Biochemist: The only aromatic residue in this site is a phenylalanine in a glycine-rich tail, beside a pair of helices. It belongs to the bacterial nucleoid-associated protein CML13_02905, and the binder is a nanobody.

Target: MAGVGKLLKQAQKMQKQMEAVQAELSNTILEVSSGGGAINVKINGQGEFQAFKIDPEFLKEDAEFVEETLLAAVQEAATKAKETSEEAMGAVTGGMGGFPGLM

Starting nanobody: QVQLVESGGGLVQAGDSLRLSCAASGRDAVIFAMGWFRQAPGKERERVASINLLDGSIDYADSVKGRFTISRDNAKRTLYLQMNTLKPEDTAVYYCAAKDARSNVYWGQGTQVTVSS

How does the nanobody sit?

Structural biologist: That phenylalanine, the target's Phe99, lies against the nanobody's Ala33, Phe37, Ser50, Ala97 and Lys99. CDR1 reaches across the helices, while the nanobody's Arg72 and Arg102 pair with the target's Glu24 and Glu87, respectively. Numbering runs sequentially along each chain, without an antibody scheme. Every structure and outcome here is computed, with nothing measured.

Biochemist: Taking the starting nanobody as the baseline, what does N52V do in CDR2?

Structural biologist: Asn52 rests against the target's Gly97. The variant ranks worse and has no reliable pose. A branched, nonpolar side chain may be a poor partner for the exposed backbone there.

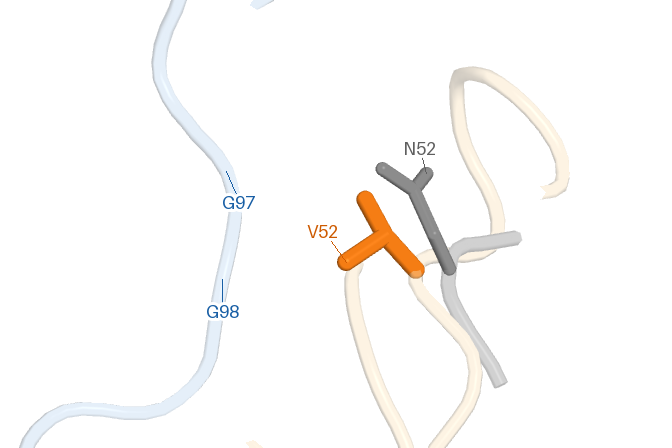
N52V near target Gly97 and Gly98, with the old side chain gray, the new one orange and target residues blue. These views use one predicted model apiece and draw its polar contacts as dashes; the description keeps to bonds found in a majority of the models.

Biochemist: And D28S, in CDR1?

Structural biologist: Asp28 only grazes the target's Thr28, Ile29 and Leu30. The ranking hardly moves. Serine is just as peripheral, and although neighboring Arg27 gives up its hydrogen bond to target Asn27, it gains a salt bridge with target Glu24. The aspartate seems dispensable.

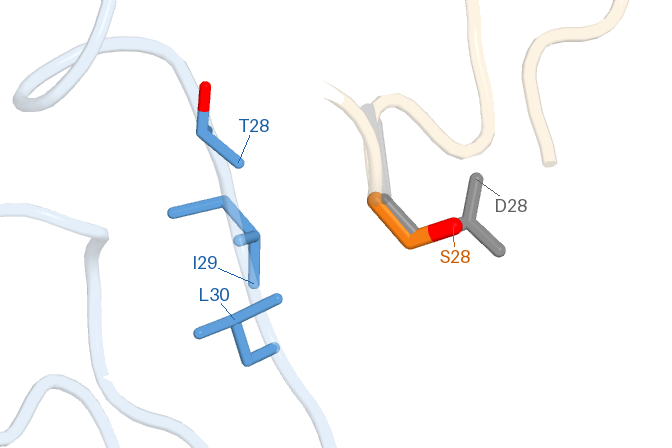
D28S beside target Thr28, Ile29 and Leu30.

Biochemist: What about R102K, in CDR3?

Structural biologist: Arg102 lies against the target's Glu87 and forms a salt bridge with it. This variant ranks about the same. Lysine preserves both interactions, so either positive side chain appears to serve.

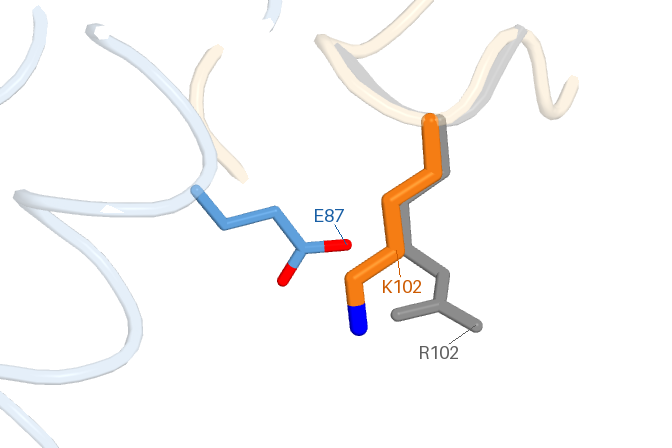
R102K with target Glu87.

Biochemist: How does N52A fare, shortening the side chain that meets target Gly97?

Structural biologist: It ranks worse. Alanine scarcely reaches the target's Gly97 and Gly98, and CDR1 loses some contact with target Glu24 and Thr28. A methyl group is probably too little to support this stretch of the tail.

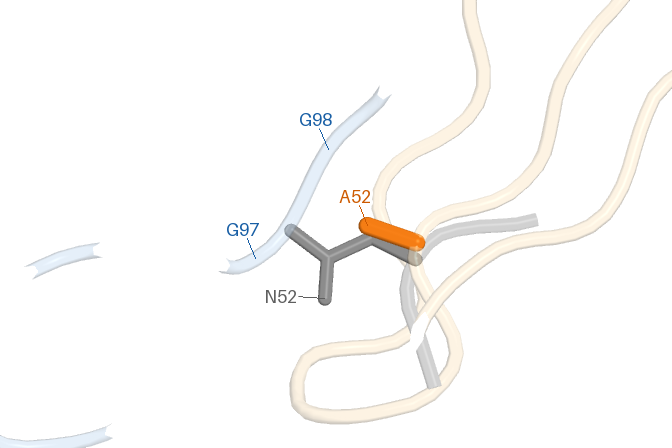
N52A near target Gly97 and Gly98.

Biochemist: What happens with R27K, in CDR1?

Structural biologist: Arg27 hydrogen-bonds to the backbone of target Asn27 and meets target Ile29 through both packing and a backbone hydrogen bond. The variant is roughly level with the baseline. Lysine forms a salt bridge with target Glu31 instead, and the nanobody's Asp28 pairs with target Lys80. The new contacts may offset the lost ones.

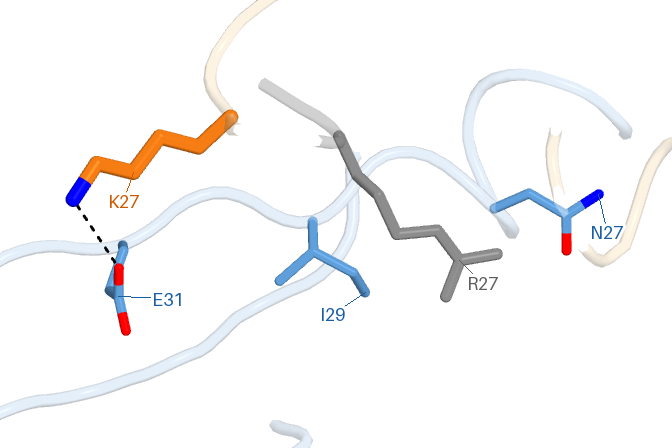
R27K among target Asn27, Ile29 and Glu31.

Biochemist: And V30L, further along that loop?

Structural biologist: Val30 nestles among the target's Glu24, Leu25, Thr28 and Ala88. Leucine ranks far worse, with no dependable placement of the nanobody. I infer that this niche between the helices is too tight for an extra carbon and different branching.

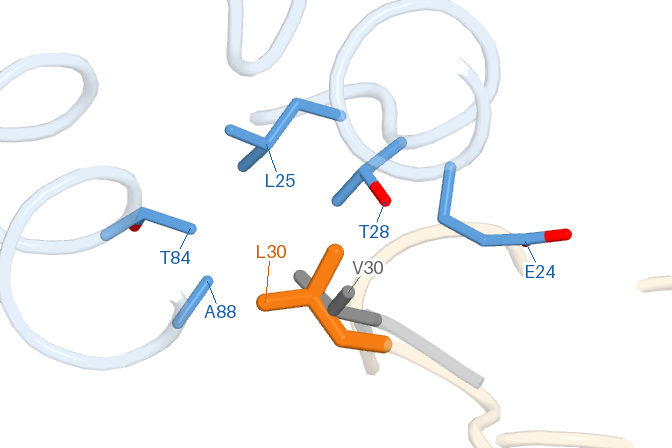
V30L among target Glu24, Leu25, Thr28, Thr84 and Ala88.

Biochemist: What does S103T do in CDR3?

Structural biologist: Ser103 just brushes the target's Met96. The ranking is essentially unchanged. Threonine does pack against that methionine, but the nanobody's Ala29 loses its backbone hydrogen bond to target Thr28, so the exchange may be even.

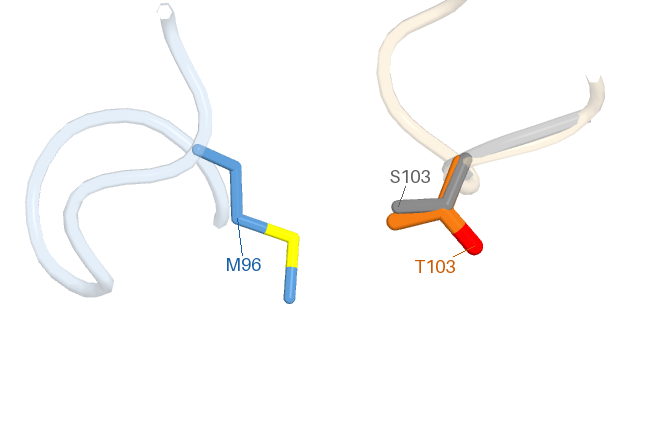
S103T beside target Met96.

Biochemist: Suppose the valine lying against target Leu25 and Ala88 becomes asparagine, V30N?

Structural biologist: That ranks far worse, and no convincing pose emerges. Asparagine is close to valine in size but differs in shape, and its amide probably finds no partners in a largely nonpolar niche.

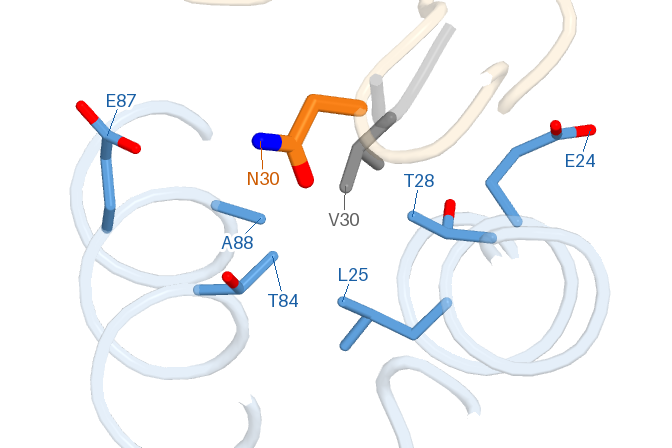
V30N laid onto the earlier design's pose, with target Glu24, Leu25, Thr28, Thr84, Glu87 and Ala88.

Biochemist: How about L53R, in CDR2?

Structural biologist: Leu53 makes only glancing contact with the target's Ala20, Glu24 and Gly97. Arginine ranks worse and leaves the pose uncertain. A salt bridge to that glutamate might look plausible, but a long, charged side chain may not fit, especially with the nanobody's Arg72 already paired there.

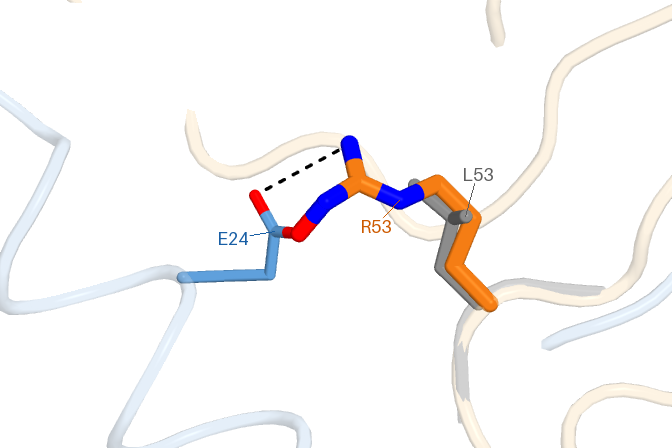
L53R near target Glu24.

Biochemist: And R27S, replacing the arginine that contacts target Asn27 and Ile29?

Structural biologist: It ranks about the same. Serine merely skims the target's Ile29, Leu30 and Glu31, while the nanobody's Asp28 again pairs with target Lys80. This edge of the interface seems able to rearrange, needing neither length nor charge at position 27.

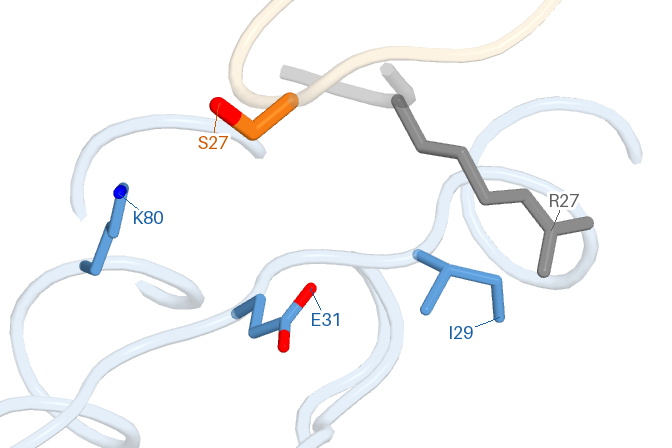
R27S with the old binder laid onto the new pose, showing target Ile29, Glu31 and Lys80.

Biochemist: What does V30M do where valine sits between the target's helices?

Structural biologist: The variant ranks far worse, again without a trustworthy pose. Methionine is nonpolar and flexible, so hydrophobicity alone seems insufficient. Together with leucine and asparagine, it suggests that valine's compact, beta-branched shape is what fits.

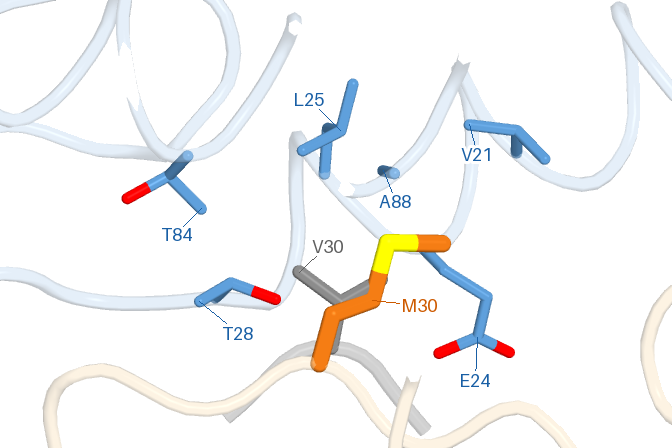
V30M among target Val21, Glu24, Leu25, Thr28, Thr84 and Ala88.

Biochemist: And N52Y, putting a ring where asparagine meets target Gly97?

Structural biologist: It ties with the baseline, more or less. Tyrosine lies along the target's Gly97 and Gly98 and hydrogen-bonds to the backbone of target Met96. Unlike valine and alanine, asparagine and tyrosine both offer a flat surface and a polar group, which may suit exposed backbone. The baseline is still the starting nanobody.

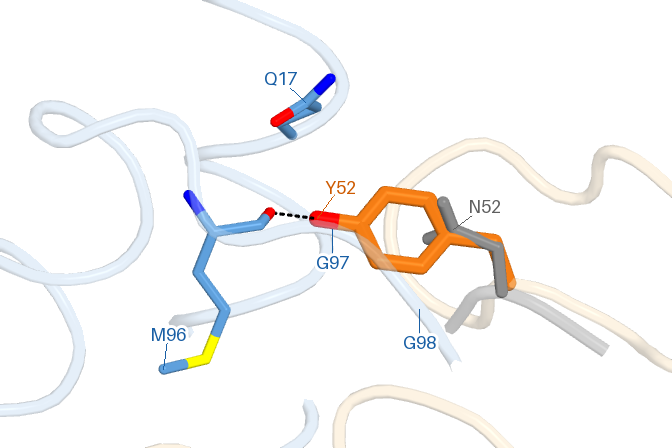
N52Y with target Gln17, Met96, Gly97 and Gly98.

Biochemist: What about L53I, at the leucine that grazes target Ala20, Glu24 and Gly97?

Structural biologist: This one ranks better and becomes the baseline. Isoleucine packs against the target's Glu24, and the nanobody's framework Arg77 gains a salt bridge to that glutamate, with hydrogen bonds to its backbone and to target Thr28. Branching closer to the main chain may seat the loop so that Arg77 can engage.

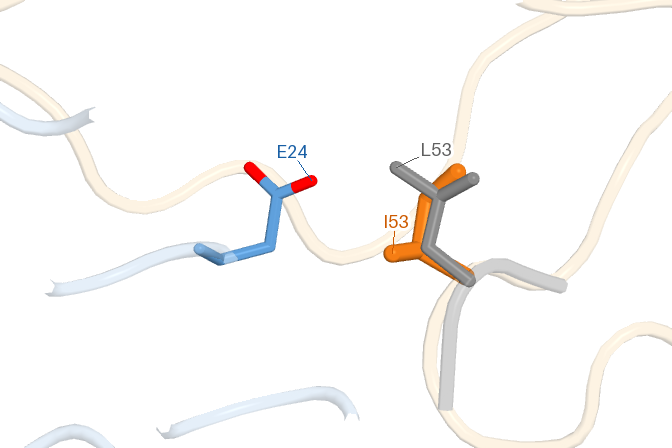
L53I beside target Glu24.

Biochemist: With Ile53 in place, what does A33P do in CDR1?

Structural biologist: Ala33 sits against the target's Phe99. Proline ranks far worse, and the nanobody has no well-defined pose. Proline removes a backbone NH and restricts the chain, which could distort the surface that receives the phenylalanine.

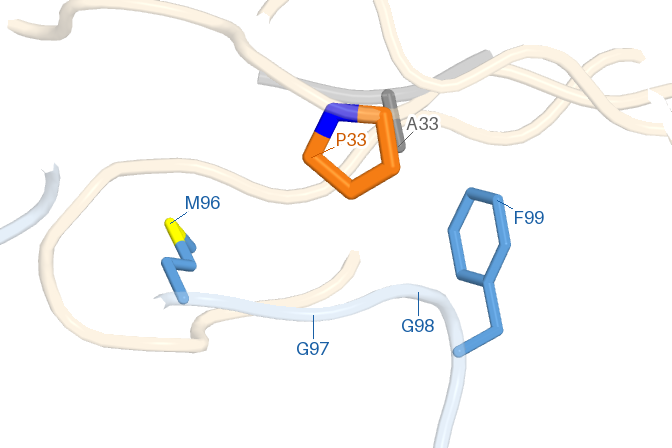
A33P near target Met96, Gly97, Gly98 and Phe99.

Biochemist: And A101Y, in CDR3?

Structural biologist: Ala101 touches the target's Ala88. Tyrosine ranks better, so the baseline now carries both Ile53 and Tyr101. The ring covers target Glu87 as well as Ala88, and the nanobody's Arg77 picks up target Asn27, though its Phe37 loses contact with target Phe99. Broader coverage of the helix is the likely benefit.

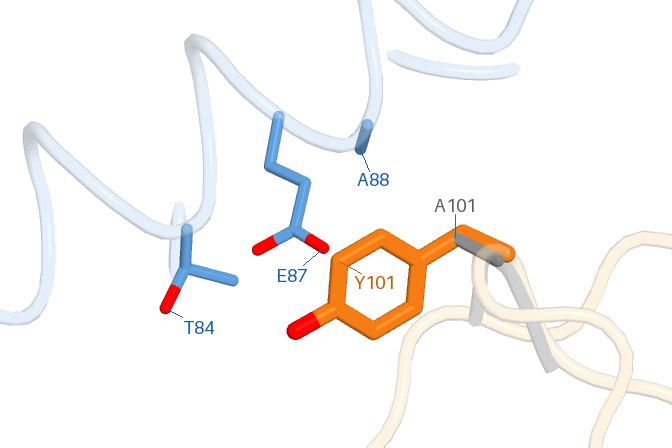
A101Y with target Thr84, Glu87 and Ala88.

Biochemist: How does I53E compare, changing the isoleucine that rests on target Glu24?

Structural biologist: It ranks far worse. The new carboxylate sits close to that of Glu24, and the nanobody loses hydrogen bonds to the backbone of target Glu24 and Asn27. Repulsion between like charges is the probable cause.

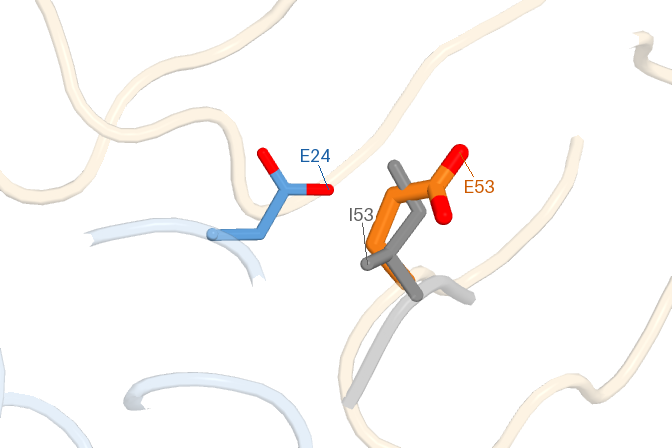
I53E near target Glu24.

Biochemist: What about D55K, also in CDR2?

Structural biologist: Asp55 has only slight contact with the target's Gln17. The mutation ranks far worse, with no credible pose. The contacts don't explain so large an effect, though the aspartate might help shape its own loop.

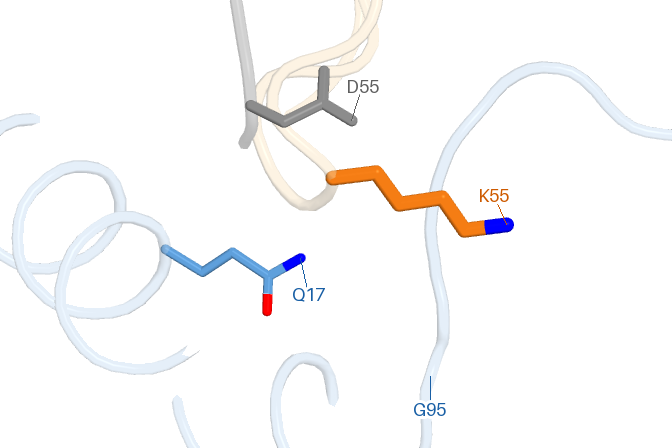
D55K near target Gln17 and Gly95.

Biochemist: And Y101R, where the tyrosine covers target Glu87 and Ala88?

Structural biologist: Arginine ranks far worse, and its pose is unresolved. The nanobody's Arg102 already pairs with that glutamate, so a further positive charge may add little while sacrificing the ring's fit against the helix.

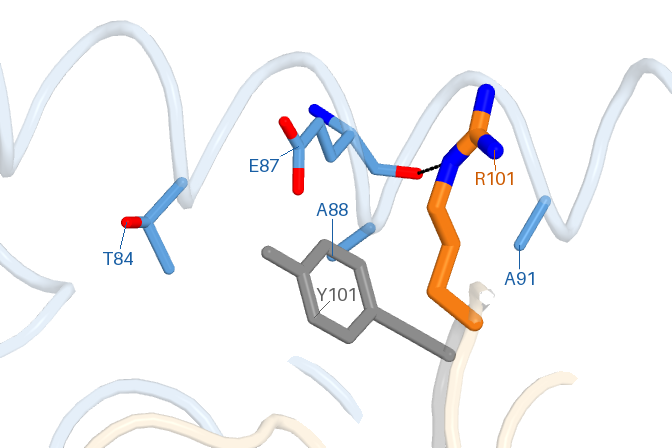
Y101R with target Thr84, Glu87, Ala88 and Ala91.

Biochemist: What does F32W do in CDR1?

Structural biologist: Phe32 packs among the target's Val21, Ala88, Ala91 and Met96. This variant ranks far worse. Tryptophan keeps Ala91 and Met96 but loses Val21 and Ala88, and the nanobody's Lys99 no longer hydrogen-bonds to the Met96 backbone. The larger ring probably cannot settle between the helices and disturbs the tail.

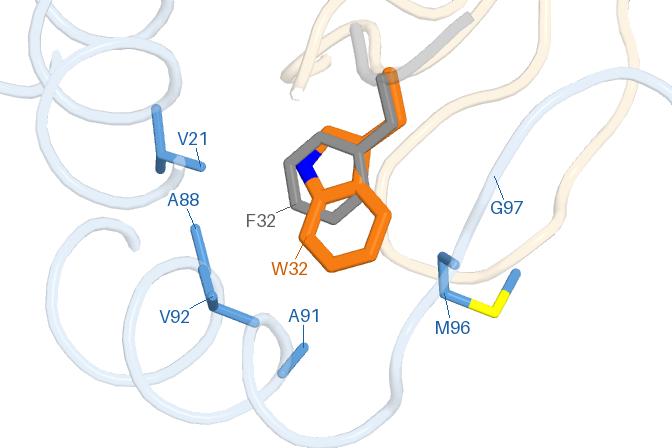
F32W among target Val21, Ala88, Ala91, Val92, Met96 and Gly97.

Biochemist: Which design comes out best overall?

Structural biologist: The one carrying L53I and A101Y. It ranks far better than the start, and its predicted interface is moderately confident.

Final nanobody: QVQLVESGGGLVQAGDSLRLSCAASGRDAVIFAMGWFRQAPGKERERVASINILDGSIDYADSVKGRFTISRDNAKRTLYLQMNTLKPEDTAVYYCAAKDYRSNVYWGQGTQVTVSS

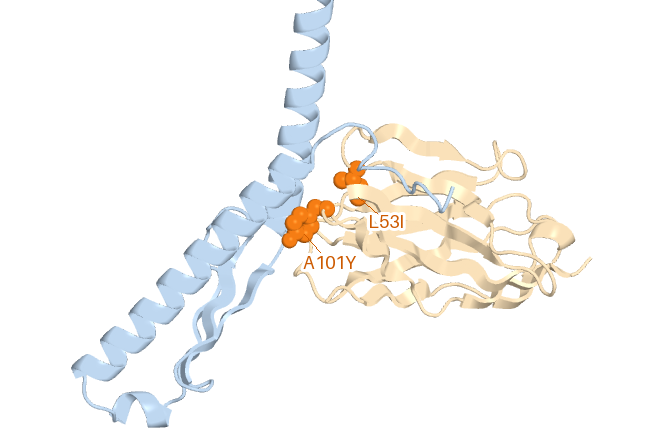
The final complex, with the target pale blue, the binder pale orange and the side chains that differ from the start as orange spheres.

Biochemist: So what does this target want from a binder?

Structural biologist: The predictions favor closely fitted nonpolar side chains against its helices: on the nanobody, valine at 30, phenylalanine at 32, isoleucine at 53 and a tyrosine ring at 101. They also favor a small residue, alanine, at 33 against the target's Phe99, and asparagine or tyrosine at 52 along the glycine backbone. In the final model, the nanobody's Lys99 hydrogen-bonds to that tail, its Arg72 and Arg77 pair with target Glu24, and its Arg102 pairs with target Glu87. Lysine also serves at 102, while the roles of the other basic residues rest on modelled contacts alone. Nanobody positions 27, 28 and 103 tolerate the changes tried.

The predictions disfavor extra bulk at 30 or 32, an amide at 30, proline at 33, small nonpolar residues at 52, either charge at 53, lysine in place of Asp55 and arginine at 101. Next to this target's glutamates, a well-shaped neutral side chain is favored over one more positive charge.